An antibody approaching this site on a gammaproteobacterial ABC transporter substrate-binding protein faced a mixed chemical problem. Aromatic and aliphatic side chains, which favor burial, lay near acidic groups and exposed backbone, which need water or polar partners. Nothing was tested at the bench: the structures and all changes in binding were a model's predictions.

The target sequence was: SDLLLMTTLIDPRHMLVLGPNCLFQEVLDEYGIVNAWQGETNFWGSTAVSIDRLAMYKEADVICFDHGNSTDMNALMATPLWQAMPFVRAGRFHR

The starting antibody Fv was: VH: EVQLQQSGAELVRPGALVKLSCKASGFTITDYVIHWVKQRPEQGLELIGWIIPRRGKTIYDPKFQDKASITADTSSNTAYLQLSSLTSEDTAVYYCARQGLFYLDYWGQGTTLTVSS VL: DIKMTQSPSSMSASLGESVTITCKASRDINLVLSWYQQKPWKSPKTLIYYAKSLADGVPSRFSGSGSGQDYSLTISSLESDDTATYYCLQFQDELPTFGSGTKLELK

Co-folded model of the target and the binder:
């Protein structure tokens, strides 16, 4: 099964991550897609994490949902930190 | 277009029972969480509770546990709020709202309930 | 339950000024907080989600900030259309809770 980390940008230094207990996981299960998040979440299946913690995801595909103005996301994607992320260098990041 | 269309205003007597509806269009309620919110005249917003129709799960604020019953009919794409043993304290506008990614993204227009002796 | 303490309860301000409304949570809510604007006799409208992200169509003079237990909504360059009551809402636990509201009037 493919490993997927679902995210959305909160601010220049934080992402919201959706874990396996979120409502959307039922759709992913139909496609054999495994949720990559293994940590704790709130009741609704989310947690905020610092961007630097994403570096540990070397084999997962990463999706970022865009919910509005992408200026902050464009700025983040231009940083050396983002460009050095294992999933970015491996071509596994999806807008 | 996503819409939540609520039933019309109600004028009822104390002790009665009323069932308010919230019909969804532009999305299927089994894919979302539907919240019910109370607002008394000149007062703030307070959550009554919510339903996850796909899971058949409801949760209520303890102060509404014995007052409110939230249900959904997936065949009609409609959520319901039933209020029992009505008193003047139940006079309020009642909203339904859809939960998006951890916030309420669409709201119904509200239903005004007046409990008058 | 997570209690949201919102302040001030009401305020007046002049056109073009900047105001800040605060919400304090009784526990860490890890940025899962949203802000709503409600005009008289209208349904609430989403302004900010995830503490800092603007909803579609919301002017950039609205901004959110905060972390942990402490969150703020700032409205800069106030316009008469900003006369409304503002609420925060946390989605950290199974029972989301609103702040008590802040009524903003323009002089």
């Amino acid at each position: 099964s493919d490993l997927l980390l679902m995210t959305t940008l909160i601010d220049p230094r934080h992402m919201l991550v959706l874990g396996p207990n979120c409502l959307f996981q039922e759709v992913l299960d139909e496609y054999g897609i495994v949720n990559a998040w293994q940590g704790e979440t709130n009741f609704w299946g989310s947690t905020a994490v610092s961007i630097d913690r994403l570096a540990m995801y070397k084999e997962a595909d990463v999706i970022c949902f865009d919910h509005g103005n992408s200026t902050d996301m464009n700025a983040l994607m231009a940083t050396p930190l983002w460009q050095a992320m294992p999933f970015v260098r491996a071509g596994r990041f999806h807008r | 277009e996503v819409q939540l269309q609520q039933s019309g205003a109600e004028l009822v007597r104390p002790g009665a029972l009323v069932k308010l509806s919230c019909k969804a269009s532009g999305f299927t309620i089994t894919d979302y969480v539907i919240h019910w919110v109370k607002q008394r005249p000149e007062q703030g917003l307070e959550l009554i509770g919510w339903i996850i129709p796909r899971r058949g799960k409801t949760i209520y604020d303890p102060k509404f546990q014995d007052k409110a019953s939230i249900t959904a009919d997936t065949s009609s794409n409609t959520a319901y709020l039933q209020l029992s043993s009505l008193t003047s304290e139940d006079t309020a506008v009642y909203y339904c709202a859809r939960q998006g990614l951890f916030y309420l993204d669409y709201w119904g227009q509200g239903t005004t309930l007046t409990v008058s002796s | 339950d997570i209690k949201m303490t919102q302040s001030p309860s009401s305020m007046s301000a002049s056109l073009g000024e900047s105001v800040t409304i605060t919400c304090k949570a009784s526990r860490d809510i890890n940025l899962v907080l949203s802000w709503y604007q409600q005009k008289p006799w209208k349904s609430p409208k989403t302004l900010i989600y995830y503490a800092k992200s603007l909803a579609d169509g919301v002017p950039s003079r609205f901004s959110g900030s905060g972390s942990g237990q402490d969150y703020s909504l700032t409205i800069s360059s106030l316009e008469s259309d900003d006369t409304a009551t503002y609420y925060c809402l946390q989605f950290q636990d199974e029972l989301p809770t609103f702040g008590s509201g802040t009524k903003l009037e323009l002089k």

Numbering runs sequentially along each chain. Antibody residues carry HC or LC, for heavy or light chain, and unlabelled residues belong to the target. Each mutant was built on and compared with the template, the best design up to that point.

## HC position 33

HC V33I, in CDR-H1, gave a poorer predicted binder. The valine had rested against Trp44, while the isoleucine could not be placed reliably. There may have been no room for an extra carbon, though the uncertain geometry left that unresolved. The valine stayed.

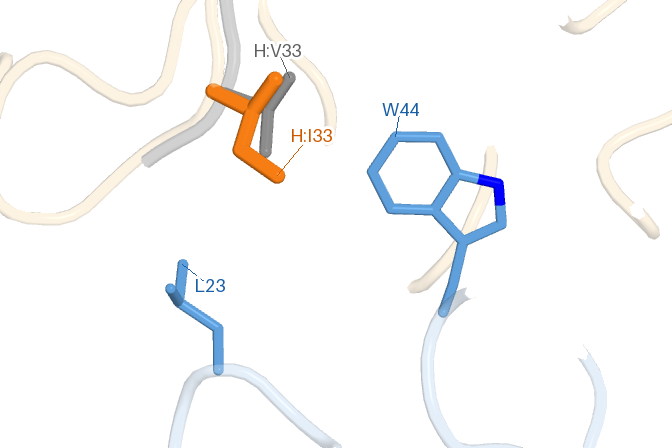
HC V33I near Leu23 and Trp44, with the old side chain gray, the new one orange and target residues blue. Here and below, any dashes link polar atoms that lie close in one sampled model; the discussion ignores those that don't recur across predictions.

## HC position 101

With HC L101M, in CDR-H3, predicted binding was about the same. Leucine had touched Phe24 and His67; methionine kept His67 and exchanged Phe24 for Leu18. One greasy contact apparently substituted for another, and the template kept leucine.

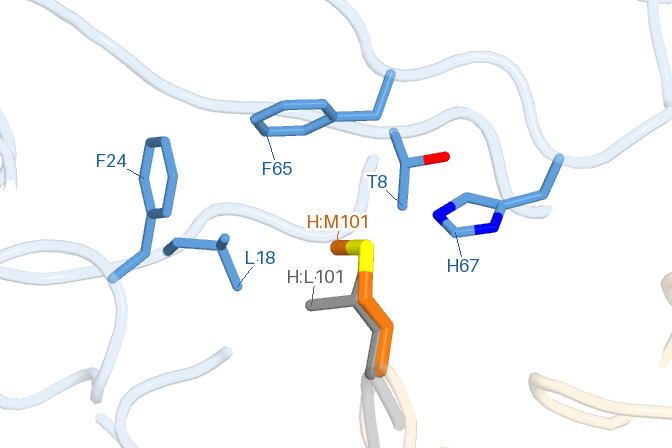
HC L101M near Leu18, Phe24 and His67.

## LC position 31

LC L31Y, in CDR-L1, made a better predicted binder. Leucine had reached only Ile10, whereas tyrosine also met His14 and Ala48. The broad ring probably covered more of this surface of strands, and the mutant became the template.

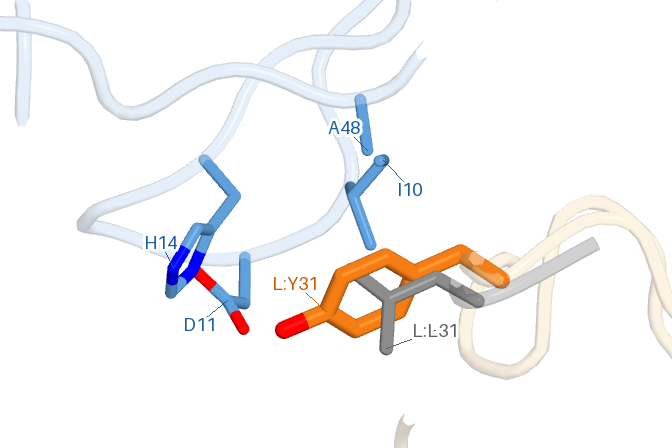
LC L31Y near Ile10, His14 and Ala48.

## LC position 94

Shortening a CDR-L3 acid by LC E94D left predicted binding essentially unchanged. Both glutamate and aspartate lay against Phe43, so the extra methylene seemed dispensable. The substitution was not adopted.

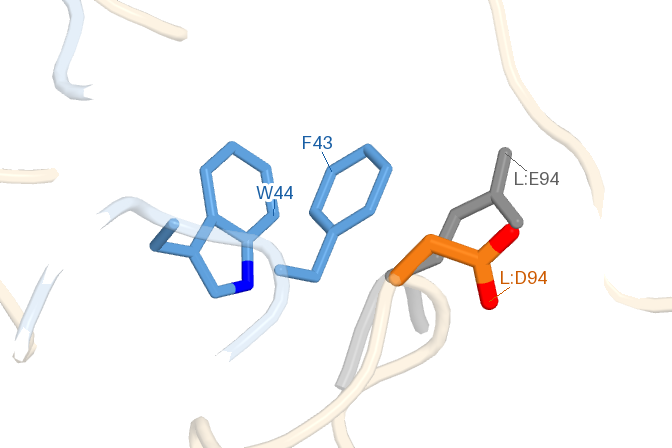
LC E94D beside Phe43 and Trp44.

## LC position 53

A better predicted binder came from LC S53R, in CDR-L2. In the template, serine only grazed Leu9. Arginine lay along Leu9 and Ile10, hydrogen-bonded to the backbone of Leu9 and Asn69, and formed a salt bridge with Asp66. Elsewhere, HC Phe102 picked up Gly45. A long aliphatic stem ending in a charged hydrogen-bond donor plausibly suited this mixed patch, and the arginine was carried forward.

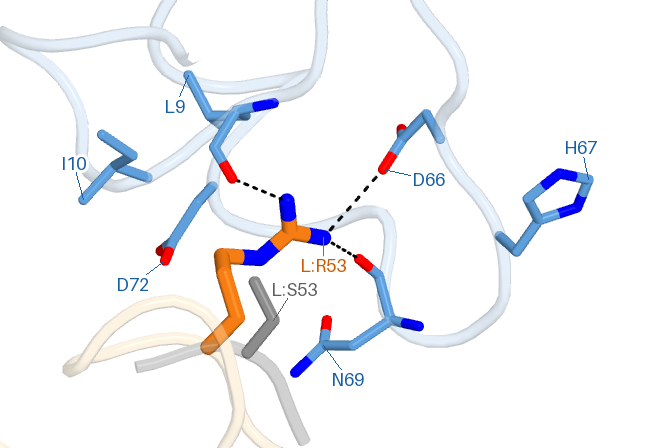
LC S53R among Leu9, Ile10, Asp66, Asn69 and Asp72.

## LC position 55

LC A55E, also in CDR-L2, made no appreciable difference to predicted binding. Neither side chain held a steady contact with the target, so the added charge had no evident partner there. The alanine remained.

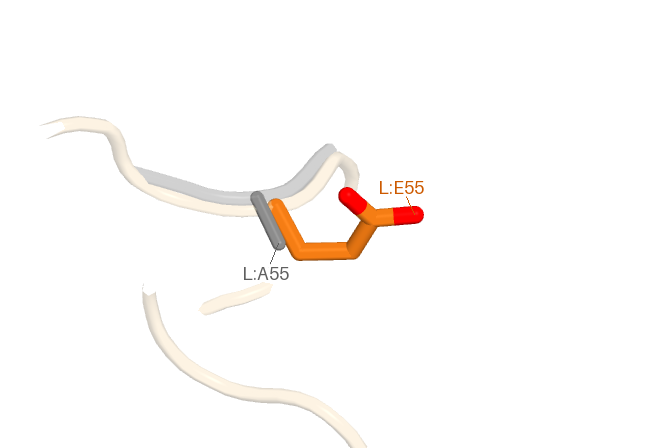
LC A55E, with no target residue close enough to draw.

## HC positions 57, 100 and 103

The mutant combining HC K57Q in CDR-H2 with HC G100Y and Y103F in CDR-H3 was a better predicted binder. HC Gln57 merely brushed Phe43, as lysine had. HC Tyr100 and Phe103 both settled against His67, where their predecessors had made no lasting contact.

Farther away, HC Ile52 met Leu23, and salt bridges joined HC Arg54 to Glu30 and LC Arg53 to Asp72, while LC Gln92 lost its backbone hydrogen bond to Phe43. Flanking a histidine with aromatic rings was a plausible benefit, but no single substitution could be credited. All three entered the template.

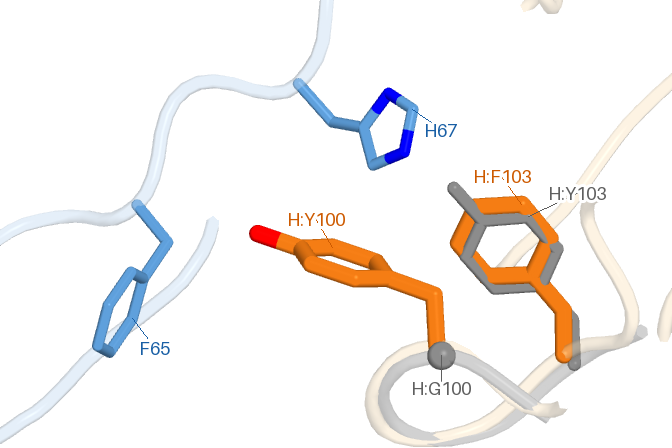
HC G100Y and Y103F near Phe65 and His67.

## LC position 92

LC Q92S, in CDR-L3, yielded a comparable predicted binder. Glutamine had touched and hydrogen-bonded to Asn42. Serine gave that up but restored the backbone hydrogen bond to Phe43, and HC Arg54 slipped off Glu26. The gain and losses may have balanced, and glutamine was retained.

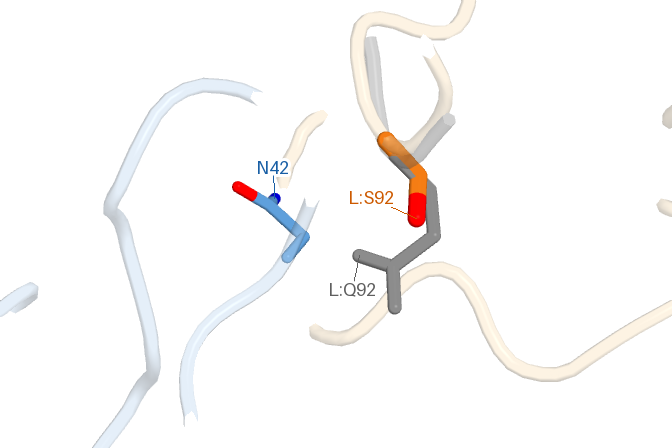
LC Q92S beside Asn42.

## HC position 52, LC positions 91 and 94

Together, HC I52Y, LC F91A and LC E94L produced a far poorer predicted binder. HC Tyr52 kept the contact with Leu23, and LC Leu94 the one with Phe43. But where LC Phe91 had pressed against Trp44, alanine only skimmed it and Asn42. LC Pro96 also lost Trp44, and HC Phe102 lost Gly45. Opening the enclosure around the tryptophan was a likely cause, though it was not isolated. The mutant was set aside.

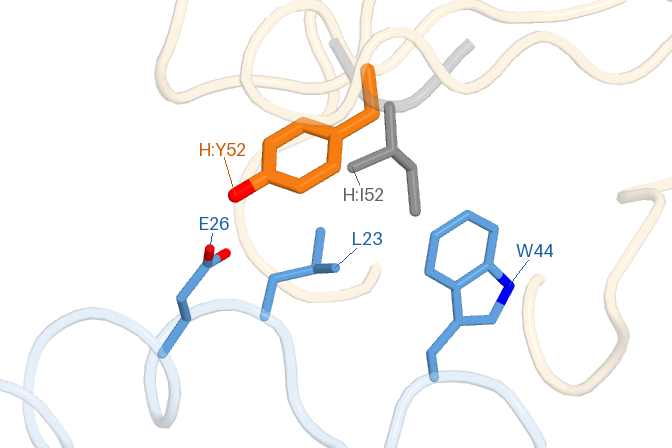
HC I52Y near Leu23, Glu26 and Trp44.

## LC position 50

Predicted binding held roughly level with LC Y50H, in CDR-L2. The smaller ring preserved the contacts with Thr8 and Leu16. Its surroundings shifted: among other changes, HC Tyr100 gained a hydrogen bond to the Asp66 backbone and LC Asn30 lost one to Thr47. Either ring seemed adequate, and tyrosine stayed.

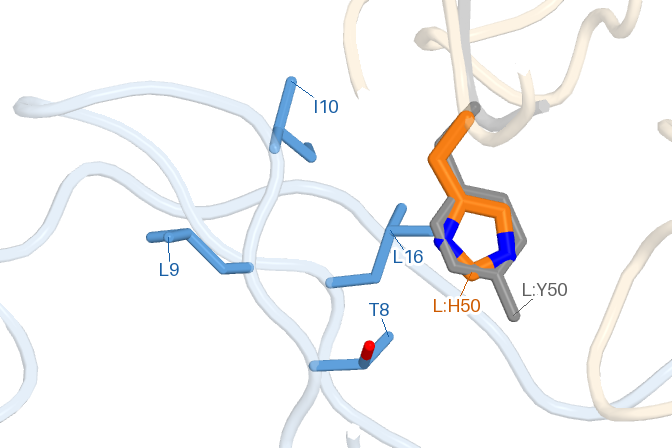
LC Y50H near Thr8, Ile10 and Leu16.

## LC position 30

LC N30D, in CDR-L1, was neither a better nor a poorer predicted binder. Aspartate remained against Ala48 and traded asparagine's hydrogen bond to Thr47 for one to the Ala48 backbone. LC Val32 gained Leu16 while LC Tyr31 lost His14. These exchanges apparently evened out, and the template stood.

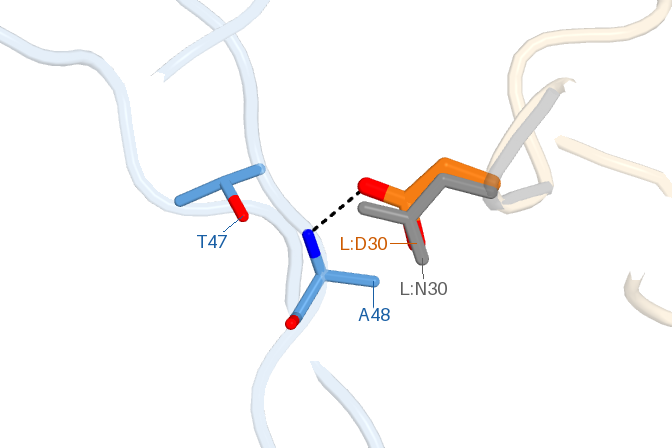
LC N30D beside Thr47 and Ala48.

## HC positions 52 and 103, LC position 49

HC I52L and F103N, with the framework substitution LC Y49L, gave a poorer predicted binder. HC Leu52 loosened the contact with Leu23, and HC Asn103 left His67. LC Leu49 met His67 more fully than tyrosine had, and HC Leu101 moved from Leu18 toward Phe24 and His67. Those aliphatic contacts may have been inadequate replacements for a ring, but the effects could not be separated. None of the substitutions was kept.

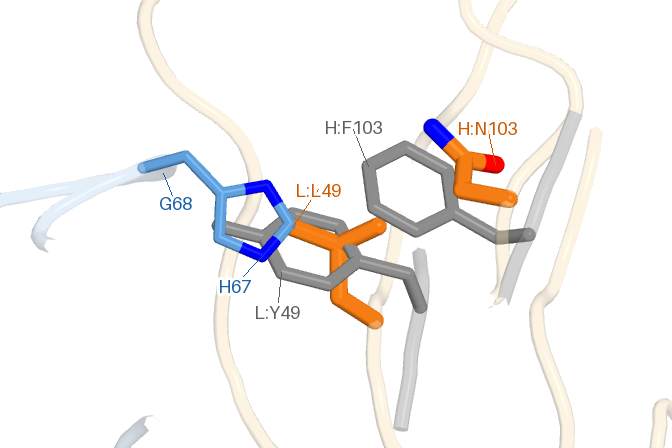
LC Y49L and HC F103N near His67 and Gly68.

## HC positions 55 and 103, LC position 49

The combination of HC R55Q, HC F103L and LC Y49F was also a poorer predicted binder. HC Arg55, in CDR-H2, had made a salt bridge with Glu26 and a hydrogen bond to the Asn21 backbone; glutamine offered only a hydrogen bond to Glu26. Neighboring HC Arg54 lost Glu26 and Glu30. HC Leu103 scarcely reached His67, although LC Phe49 engaged both it and Gly68. Weaker charge pairing and the missing HC ring could each have contributed, and the template was unchanged.

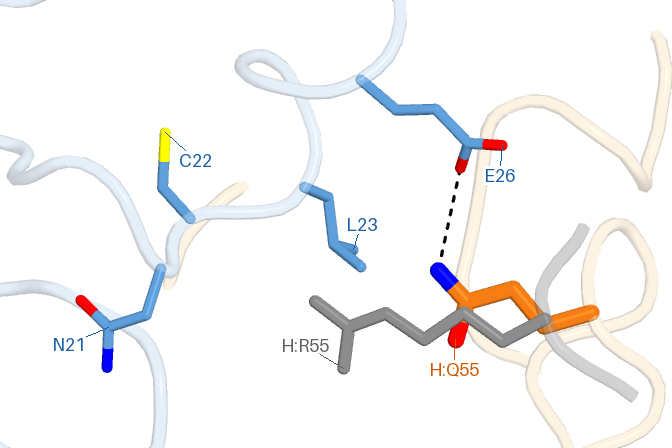
HC R55Q near Asn21, Leu23 and Glu26.

## HC positions 100 and 103, LC position 91

Introducing HC Y100N, HC F103S and LC F91Y resulted in a poorer predicted binder. Neither small polar HC residue maintained contact with His67. LC Tyr91 made a backbone hydrogen bond to Trp44 in place of phenylalanine's packing, and HC Phe102 lost Leu18, Trp44 and Gly45. The flanking rings may have helped position CDR-H3, although the LC change clouded that inference. This mutant was dropped.

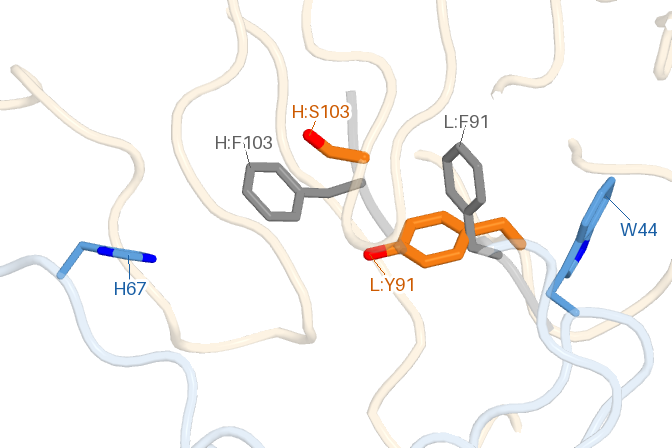
LC F91Y and HC F103S with Trp44 and His67.

## HC position 102

On its own, HC F102L made a poorer predicted binder. Phenylalanine had spanned Leu16, Leu18, Trp44, Gly45 and Ser46, whereas leucine retained only Leu16 and Trp44. HC Leu101 also lost Leu18 and Phe65, though LC Phe91 gained a backbone hydrogen bond to Trp44. Hydrophobicity alone seemed insufficient without the shape of the phenyl ring, which was kept.

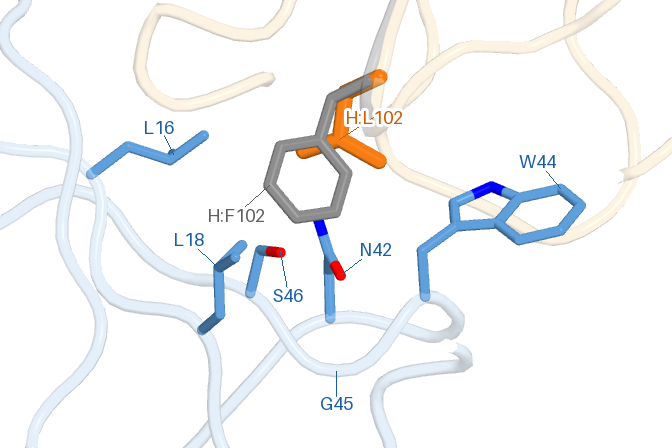
HC F102L among Leu16, Leu18, Trp44, Gly45 and Ser46.

## HC positions 102, 103 and 105

A poorer predicted binder resulted from HC F102W, F103L and D105L. Tryptophan retained phenylalanine's partners except Gly45 and added a hydrogen bond to the Trp44 backbone. Neither leucine held His67, which HC Phe103 had contacted and HC Asp105 had grazed. HC Ile52 lost Leu23, and HC Arg54 lost Glu26 and Glu30. The bulkier ring might have displaced the antibody, but the leucines could equally have been responsible. The template stayed.

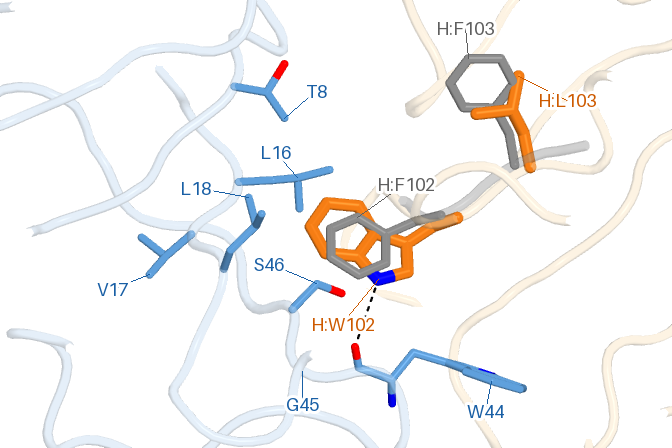
HC F102W and F103L near Leu16, Leu18, Trp44 and Ser46.

## LC position 31 revisited

The reversion LC Y31L was a poorer predicted binder. Leucine kept Ile10 but gave up His14 and Ala48, and LC Asn30 lost Thr47 and Ala48. This mirrored the earlier gain and suggested that tyrosine also steadied its neighbor, so tyrosine remained.

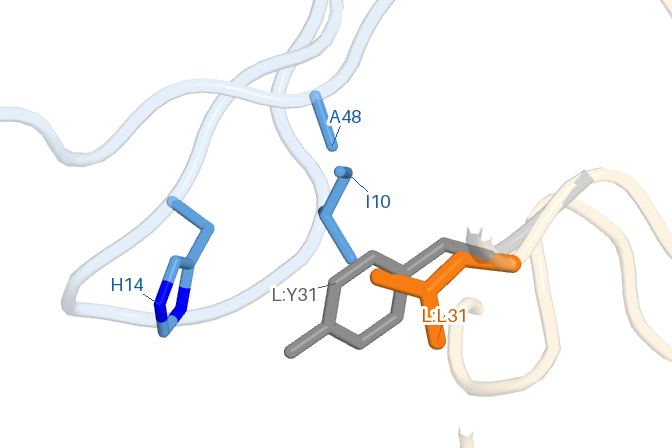
LC Y31L near Ile10, His14 and Ala48.

## The design and its target

The best design carried HC K57Q, G100Y and Y103F with LC L31Y and S53R. It was a far better predicted binder than the starting antibody, with moderate confidence in the modelled interface.

Its sequence was: VH: EVQLQQSGAELVRPGALVKLSCKASGFTITDYVIHWVKQRPEQGLELIGWIIPRRGQTIYDPKFQDKASITADTSSNTAYLQLSSLTSEDTAVYYCARQYLFFLDYWGQGTTLTVSS VL: DIKMTQSPSSMSASLGESVTITCKASRDINYVLSWYQQKPWKSPKTLIYYAKRLADGVPSRFSGSGSGQDYSLTISSLESDDTATYYCLQFQDELPTFGSGTKLELK

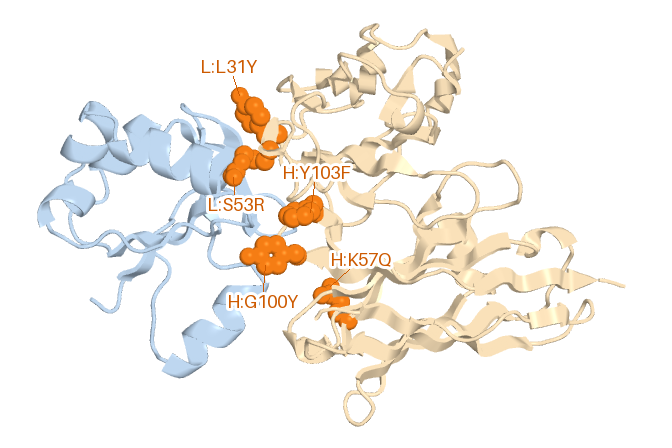
The final complex, with the target pale blue, the antibody pale orange and side chains that differ from the start as orange spheres.

The predictions favored a close hydrophobic enclosure for Trp44, supplied by HC Val33, Trp50 and Phe102 with LC Phe91 and Pro96. The clearest single-position evidence supported phenylalanine at HC 102, bridging to Leu16 and Leu18; tyrosine at LC 31, covering Ile10, His14 and Ala48; and arginine at LC 53, reaching the Leu9 backbone and Asp66. Combined mutants suggested, less directly, rings at HC 100 and 103 around His67, and arginines at HC 54 and 55 facing Glu30 and Glu26.

The substitutions tried singly at HC 101 and LC 30, 50, 55, 92 and 94 were tolerated without predicted gain. The predictions argued against enlarging HC Val33 or replacing HC Phe102 or LC Tyr31 with leucine and, more tentatively, against shrinking LC Phe91, removing the rings beside His67 or neutralizing HC Arg55.